Mutating an antibody Fv against the FAD assembly factor SdhE

The target was SdhE from Xanthomonas campestris pv. campestris: MEKEMDEDTLLKKLRWRCRRGMRELDQLFGRYLDRRWAQAPAAERAVFLQLLDCEDDKLWRWFMGYEACPDADNAALIADIRAMPA

The starting antibody was this Fv: VH: EVQLVQSGAEVKKPGESLKISCKGSGYTFTSYYIGWVRQMPGKGLEWMGMIYIGDSSTYYSEKFKVQVTISADKSISTAYLQWSSLKASDTAMYYCARSPGDRPIVLDYWGQGTLVTVSS VL: DIVMTQTPLSLSVTPGQPASISCRSSQSLLLFGLFVYLHWYLQKPGQSPQLLIYEVSNRASGVPDRFSGSGSGTDFTLKISRVEAEDVGVYYCMQASYPPRTFGQGTKVEIK

Predicted starting complex, target first:
């Protein structure tokens, strides 16, 4: 049987991936991981993982509104993360 | 020492083309945006747009999107502002200014300005 | 585009007295519930603009502590606690919370 990664180990890896070195992205991804990840459906979690694979320059431009994100699922999640309370 | 040195003043006629330059030194040019700001005679500052030197991505204010072209040549640490056909209303002072690539929200260093005069 | 409105447009100040400049935005500059990218620039006579204050209240390097910024939401203020002759020029607020970046119309400060 293939050994499953436990949730605690996964969260540590995700926490590391969310630390982008840009203040805005660190805050936006951190609050999603802190508040939404545990309750997020598998499909939403998959979209979040896709976002974490995107380049920081693109992520910043999408979150700040300089460019429209071309992927509809990514764009919807970006909008949700932007709207989360401080 | 961070410097942005702009090309010299220009006197042009309507319909002529023009390309003015902004050369950066004293920092890693490709890690910054270069933005352009217009100041018409006796008027305030207007944001025109910017370029990220690292990937050449450009962002324009809607007012200027068709009016000018922003470009760069990173091999010589230089950004450009260009008109294909000048109008008398393009008479103004043009400033370049840089923004950090990781925090492109502030204009921390400015060039000395290039005065462009367009008259018949 | 976000409209930035400065008041007054012109200010004549006795040396050593305080000065206050207001900047009001057409919508809240609070971004993500966390950040406000409101900056102040000074253009001294015959010079390029220079950064004074970034992110509402942070002084840029080399800016004297007589300059201070405050505000939130749509209302922002630049204060000079004691105006000196070297402070003359045109002060601009600028927002970078929402593209495109926009400047206020400027406030000219003179010594009387």
């Amino acid at each position: 049987m293939e050994k499953e990664m436990d949730e605690d180990t996964l969260l540590k890896k995700l926490r590391w991936r969310c630390r982008r070195g840009m203040r805005e992205l660190d805050q936006l991804f951190g609050r999603y991981l802190d508040r939404r990840w545990a309750q997020a459906p598998a499909a939403e979690r998959a979209v979040f993982l896709q976002l974490l694979d995107c380049e920081d320059d693109k992520l910043w431009r999408w979150f700040m509104g300089y460019e429209a994100c071309p992927d509809a699922d990514n764009a919807a999640l970006i909008a949700d993360i932007r709207a989360m309370p401080a | 020492e961070v410097q942005l040195v702009q090309s010299g003043a220009e006197v042009k006629k309507p319909g002529e083309s023009l390309k003015i330059s902004c050369k950066g030194s004293g920092y890693t040019f490709t890690s910054y945006y270069i933005g352009w700001v217009r100041q018409m005679p006796g008027k305030g500052l207007e944001w025109m747009g910017m370029i990220y030197i690292g990937d050449s991505s450009t962002y324009y204010s809607e007012k200027f999107k068709v009016q000018v072209t922003i470009s760069a040549d990173k091999s010589i640490s230089t950004a450009y502002l260009q008109w294909s056909s000048l109008k008398a209303s393009d008479t103004a002072m043009y400033y370049c200014a840089r923004s950090p690539g990781d925090r492109p929200i502030v204009l921390d260093y400015w060039g000395q300005g290039t005065l462009v005069t367009v008259s018949s | 585009d976000i409209v930035m409105t400065q008041t007054p447009l012109s200010l004549s100040v006795t040396p050593g007295q305080p000065a206050s400049i207001s900047c009001r935005s057409s919508q809240s500059l609070l971004l993500f519930g966390l950040f406000v990218y409101l900056h102040w620039y000074l253009q001294k006579p015959g010079q390029s603009p220079q950064l004074l204050i970034y992110e509402v209240s942070n002084r840029a390097s080399g800016v004297p502590d007589r300059f201070s910024g405050s505000g939130s939401g749509t209302d922002f203020t630049l204060k000079i606690s004691r105006v000196e002759a070297e402070d003359v020029g045109v002060y601009y607020c600028m927002q970078a919370s929402y593209p495109p970046r926009t400047f206020g119309q400027g406030t000219k400060v003179e010594i009387k």

The site was mostly helical. The light chain (LC) covered a hydrophobic patch formed by the target's Leu28, Phe63 and Met64, along with the polar Arg23, Glu24 and Gln27. The heavy chain (HC) faced the target's Asp57, Trp60 and Arg61, and both chains reached a loop carrying Tyr66.

Antibody residues always carry HC or LC here, all others belong to the target, and numbering is sequential along each chain. Every structure and outcome was a computed prediction, with no affinity measurement behind it. Each variant was built on, and compared with, the best design so far, called the working design.

1. LC Leu34Ile raised predicted affinity. The leucine had rested against Gln27 and Ala86; the isoleucine kept only Gln27, while HC Pro104 gained contact with Met22. The interface may have settled a little differently, but the contacts offered no clear explanation. This became the working design.

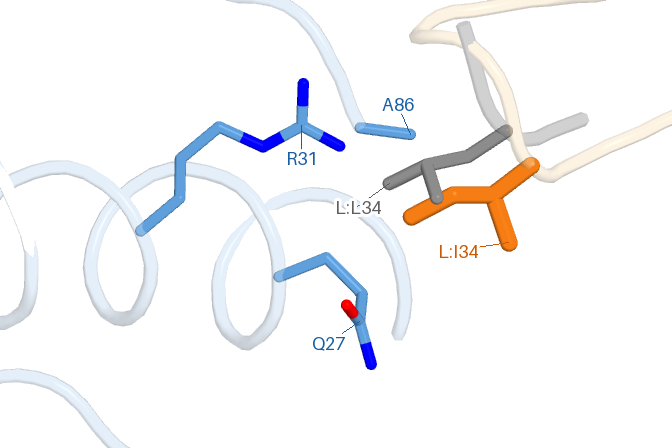
LC Leu34Ile with Gln27, Arg31 and Ala86, showing the old side chain in gray, the new in orange and target residues in blue. Each close-up shows one of several predicted models, with close polar atoms joined by dashes; only those that persist from model to model count as bonds in the text.

2. HC Tyr33Trp + HC Gly101Arg + LC Tyr37Phe + LC Pro99Ser ranked far lower. The tyrosines' hydrogen bonds to Arg61 and Glu24 gave way to packing alone. LC Ser99 lost the proline's fit against Gly65 and Tyr66, and HC Arg101 only grazed the target. The lost polar bonds plausibly mattered, though this variant could not separate the causes.

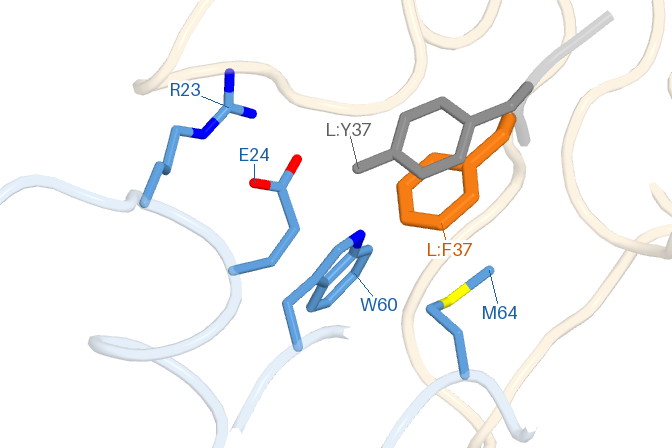
LC Tyr37Phe with target Arg23, Glu24, Trp60 and Met64.

3. HC Tyr33Ser + HC Asp55Gln + LC Leu31Trp + LC Pro99Met was predicted to weaken binding greatly. The old HC residues had held Arg61 by a hydrogen bond and a salt bridge, and the old LC residues had lain against Met64, Gly65 and Tyr66. The new complex could not be modelled reliably, so its contacts were unknown.

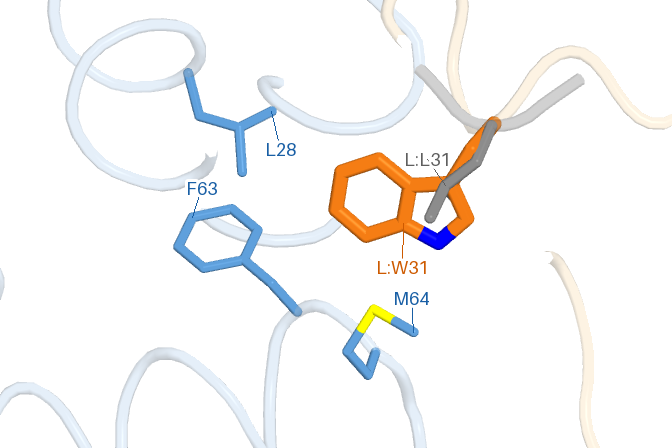
LC Leu31Trp with target Leu28, Phe63 and Met64.

4. With LC Arg101Met, predicted affinity fell slightly. The arginine had brushed Tyr66, and the methionine found no lasting partner. The cost may have been indirect: HC Tyr33 and HC Tyr59 lost hydrogen bonds to Arg61, although HC Asp55 gained a salt bridge to Lys58.

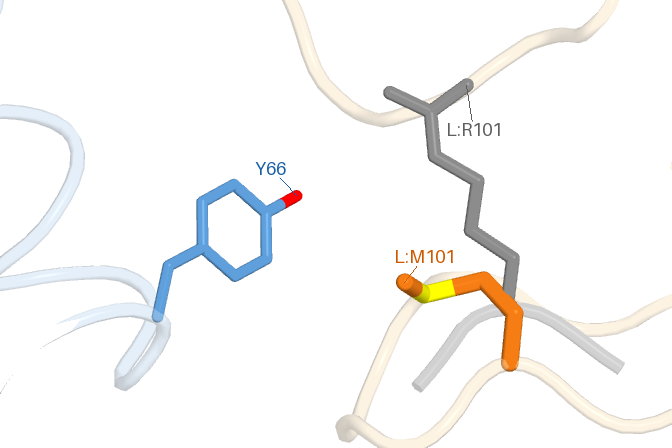
LC Arg101Met with target Tyr66.

5. LC Tyr37Phe, on its own, ranked far lower. The ring still lay against Glu24 and now also met Trp60 and Met64, but the hydrogen bond to Glu24 was gone, and some HC contacts shifted. Covering a carboxylate without giving it a donor is generally costly, which probably explained why extra packing could not replace the hydroxyl.

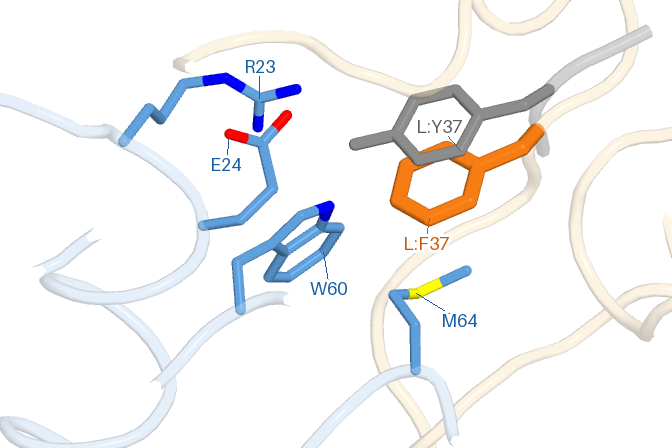
LC Tyr37Phe with Arg23, Glu24, Trp60 and Met64 of the target.

6. HC Asp55Gln was predicted to weaken binding. The salt bridge to Arg61 was exchanged for a hydrogen bond to the target's Glu55, and HC Tyr59 let go of Arg61 and Glu67. A neutral amide seemed a poor substitute for an acid beside this arginine.

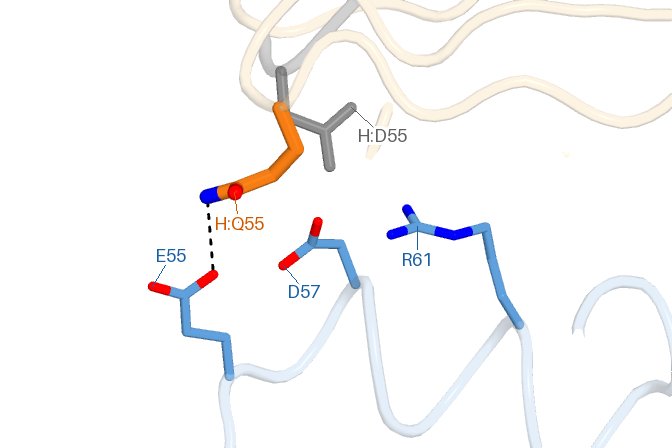
HC Asp55Gln with target Glu55, Asp57 and Arg61.

7. With HC Gly101Ser + LC Leu31Lys + LC Val36Thr + LC Arg101Met, predicted affinity rose. Little changed at the mutated positions. LC Lys31 lay against Met64 as the leucine had, presumably through its aliphatic stem, and the others made faint contact or none. Elsewhere, HC Tyr52 gained a hydrogen bond to Asp57, and HC Ser57 took over contacts with Arg61 and Glu67 from HC Tyr59. That rearrangement may have helped, but no single mutation could be credited. All four entered the working design.

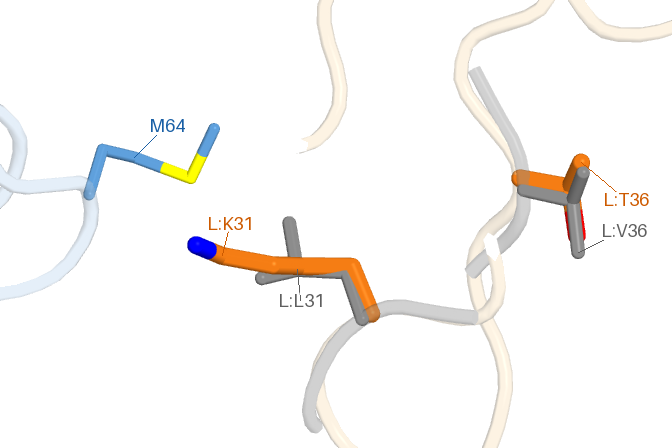
LC Leu31Lys + LC Val36Thr with target Met64.

8. HC Met50Tyr + HC Ser57Leu + HC Pro104Trp + LC Glu55Gln ranked far lower, and no dependable pose emerged. Bulky rings replaced the residues that had fitted against Tyr66 and Trp60. The serine hydroxyl serving Arg61 and Glu67 was removed, as was the charge paired with Arg23. Crowding and lost polar partners were both plausible causes.

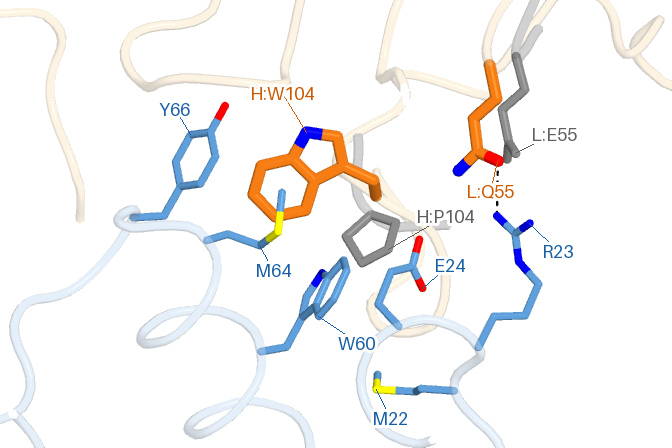
HC Pro104Trp + LC Glu55Gln with target Met22, Arg23, Glu24, Trp60, Met64 and Tyr66.

9. HC Pro104Met + LC Phe32Asp + LC Tyr37Lys + LC Pro99His sent predicted affinity sharply down. LC Phe32 had nestled among Glu24, Leu28, Phe63 and Met64, an unlikely home for an acid. The tyrosine bonded to Glu24 also went, along with the prolines against Trp60, Gly65 and Tyr66. The new placement was too uncertain to interpret.

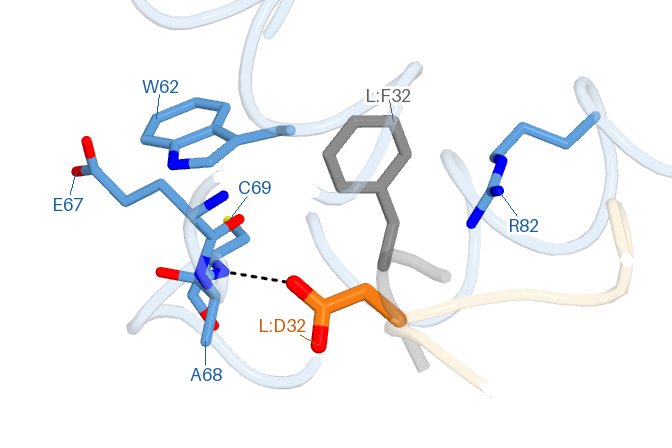
LC Phe32Asp, with the old binder overlaid on the new pose, and target Trp62, Glu67, Ala68, Cys69 and Arg82.

10. LC Lys31Leu + LC Phe32Arg + LC Gly33Leu + LC Tyr37Ser was predicted to weaken binding severely. All four lay in the first LC binding loop, which lost both its ring on the hydrophobic patch and its tyrosine at Glu24. Restoring the original leucine beside Met64 evidently did not compensate, and the antibody could not be placed with confidence.

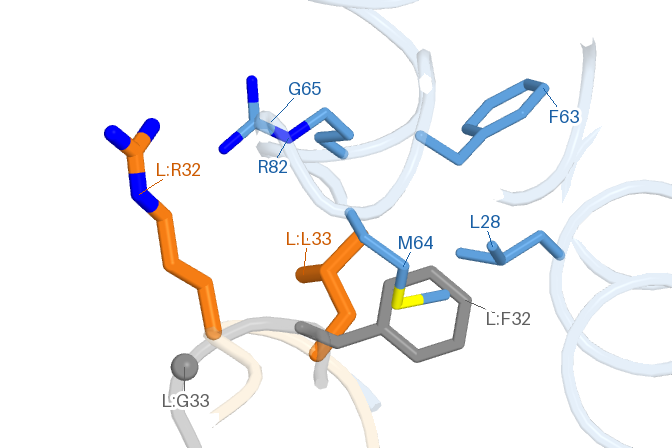
LC Phe32Arg + LC Gly33Leu, overlaid the same way, with target Leu28, Phe63, Met64, Gly65 and Arg82.

11. HC Asp102Pro + HC Asp108Glu + LC Phe32Arg + LC Pro99Ser ranked far lower, with no trustworthy pose. Neither aspartate had made steady target contact, so suspicion fell on the LC mutations at the hydrophobic patch and the Tyr66 loop. However, a new proline could also have reshaped the third HC binding loop.

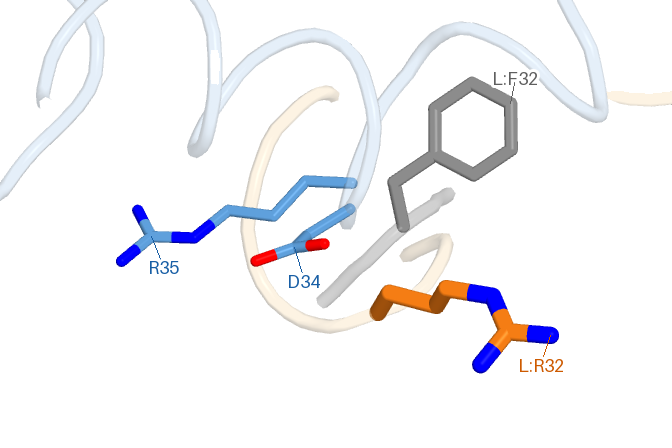
LC Phe32Arg, old binder on new pose, with target Asp34 and Arg35.

12. With HC Met50Ile + HC Asp55Trp + LC Ile34Asn + LC Pro99Val, predicted affinity fell steeply. The tryptophan lay across Lys58, Arg61 and Glu67 but could form no salt bridge, while HC Ile50 and LC Val99 only skimmed Tyr66, where their predecessors had packed. New hydrogen bonds from LC Asn34 to Gln27 and Arg31 apparently did not repay those losses.

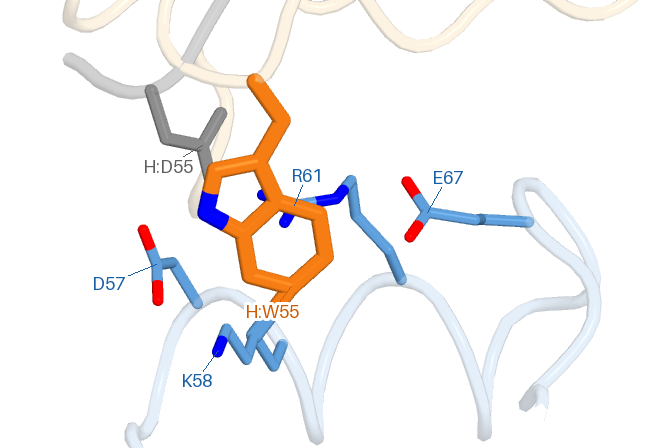
HC Asp55Trp with target Asp57, Lys58, Arg61 and Glu67.

13. LC Ala96Leu left predicted affinity about level. The alanine had hardly reached the target, whereas the leucine pressed against Trp60 and Tyr66 and made a backbone hydrogen bond with Tyr66. Losses elsewhere, including the bond from HC Tyr52 to Asp57, may have cancelled the gain. The mutation was not kept.

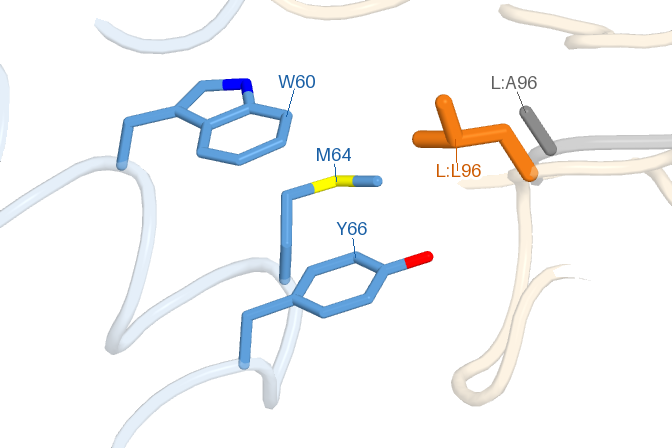
LC Ala96Leu with target Trp60, Met64 and Tyr66.

14. LC Phe32Glu ranked far lower, and this mutation alone was enough to leave no reliable pose. The phenylalanine had covered Leu28, Phe63 and Met64 while touching Glu24. A glutamate there would probably have sacrificed that hydrophobic packing and buried a charge beside another acid.

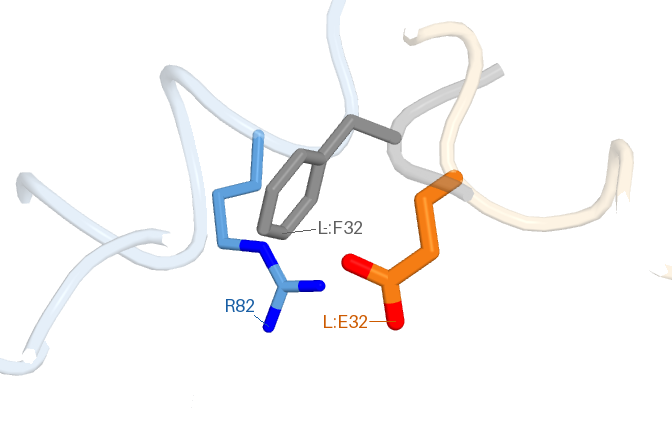
LC Phe32Glu, old binder on new pose, with target Arg82.

15. HC Asp55Glu lowered predicted affinity. The longer acid kept the salt bridge to Arg61 and also paired with Lys58, but it sat near the target's Glu55 and Asp57. Meanwhile, HC Tyr33 and HC Ser57 lost their hydrogen bonds to Arg61. Taken with the glutamine result, this suggested that the right charge was not enough without aspartate's shorter reach.

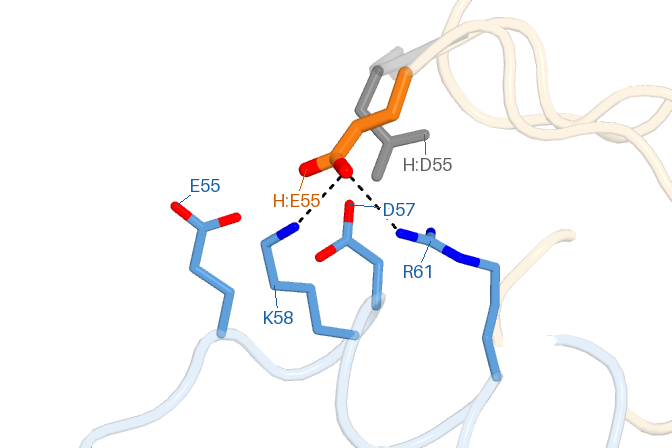
HC Asp55Glu with target Glu55, Asp57, Lys58 and Arg61.

16. HC Asp55His + LC Phe32Arg + LC Pro99Asn + LC Met101Arg was predicted to weaken binding greatly. It removed the acid at Arg61 and the ring on the hydrophobic patch, each already sensitive to single mutations, and altered the residues near Tyr66. The modelled complex was too uncertain to show what replaced those contacts.

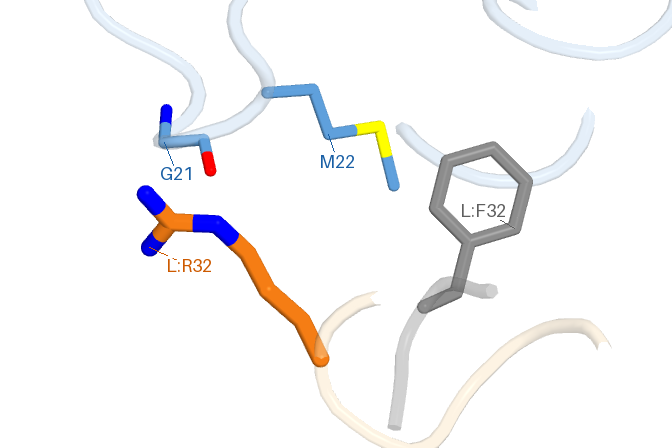
LC Phe32Arg, old binder on new pose, with target Gly21 and Met22.

17. HC Tyr59Ile ranked about the same. Isoleucine leaned on Tyr66 just as the tyrosine had. With HC Ser57 now bonding to Arg61 and Glu67, the tyrosine's hydroxyl was apparently dispensable. The working design stayed unchanged.

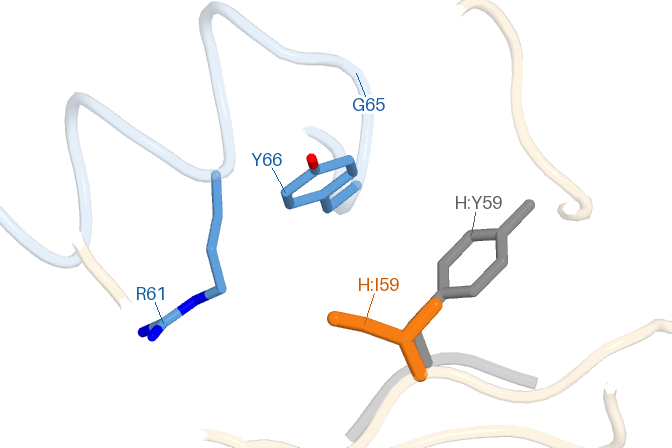
HC Tyr59Ile with target Arg61, Gly65 and Tyr66.

18. With HC Tyr33Phe + LC Phe35Asp + LC Tyr37Gln + LC Glu55Gln, predicted affinity fell sharply, and no credible pose remained. The existing polar partners of Arg61, Glu24 and Arg23 were all replaced. An acid also took the place of the ring lying along Arg23, Glu24 and Gln27. Any of these could have contributed.

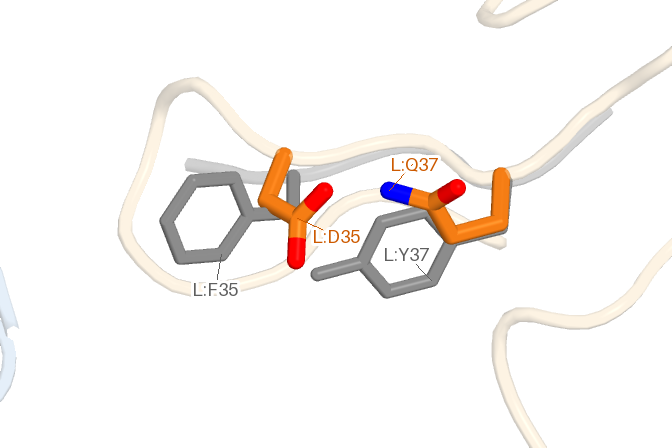
A close-up of LC Phe35Asp + LC Tyr37Gln.

19. HC Ile105Thr was predicted to strengthen binding. The isoleucine had touched Trp60 and Tyr66, and the threonine kept only Trp60. A smaller, more polar side chain may have sat more comfortably, but the contacts did not account for the gain. The mutation joined the working design.

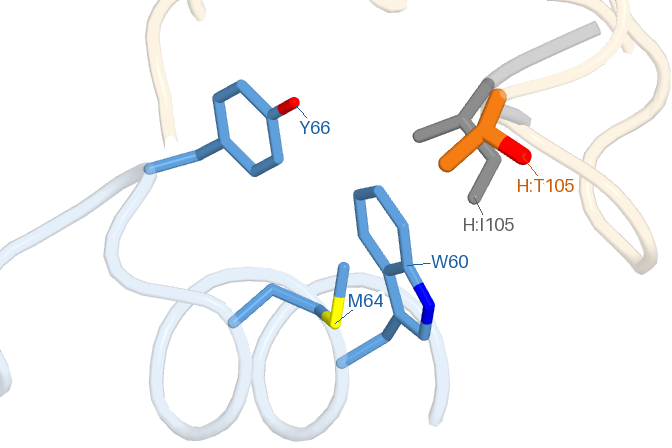
HC Ile105Thr with target Trp60, Met64 and Tyr66.

Variant 19 was the best overall and ranked far higher than the start. It carried HC Gly101Ser + HC Ile105Thr + LC Leu31Lys + LC Leu34Ile + LC Val36Thr + LC Arg101Met.

Its sequence was: VH: EVQLVQSGAEVKKPGESLKISCKGSGYTFTSYYIGWVRQMPGKGLEWMGMIYIGDSSTYYSEKFKVQVTISADKSISTAYLQWSSLKASDTAMYYCARSPSDRPTVLDYWGQGTLVTVSS VL: DIVMTQTPLSLSVTPGQPASISCRSSQSLLKFGIFTYLHWYLQKPGQSPQLLIYEVSNRASGVPDRFSGSGSGTDFTLKISRVEAEDVGVYYCMQASYPPMTFGQGTKVEIK

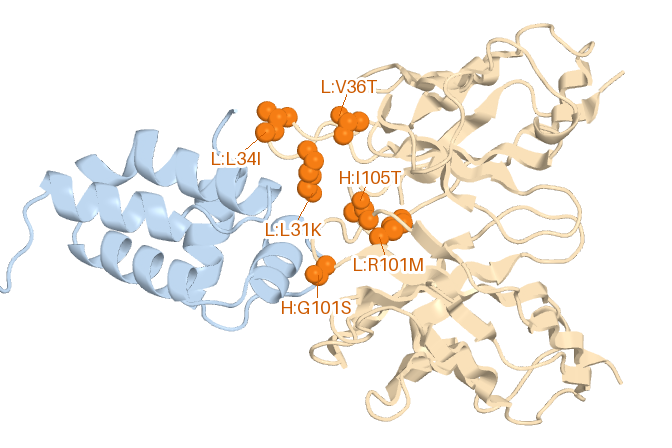
The whole final complex, with the target in pale blue, the binder in pale orange and side chains that differ from the start as orange spheres.

So what did this target want from a binder? Most clearly, the predictions favored a hydrophobic ring at LC position 32, against Leu28, Phe63 and Met64, and a tyrosine at LC position 37, hydrogen bonded to Glu24. They also favored a short acid at HC position 55, paired with Arg61 and supported by the hydroxyls of HC Tyr33 and HC Ser57.

Other preferences were less certain, because those positions changed only in combination. The higher-ranked designs kept LC Pro99 and HC Met50 against Tyr66, HC Pro104 against Trp60, and LC Phe35 and LC Glu55 at Arg23. There was more freedom around this core: the predictions preferred isoleucine at LC position 34 and threonine at HC position 105, and tolerated isoleucine at HC position 59 and leucine at LC position 96.

They disfavored putting a charge in place of LC Phe32, removing the hydroxyl at Glu24, and lengthening or replacing the acid at Arg61. Extra contacts alone did not reliably raise predicted affinity; the favored mutations left the core side chains in place and adjusted their surroundings.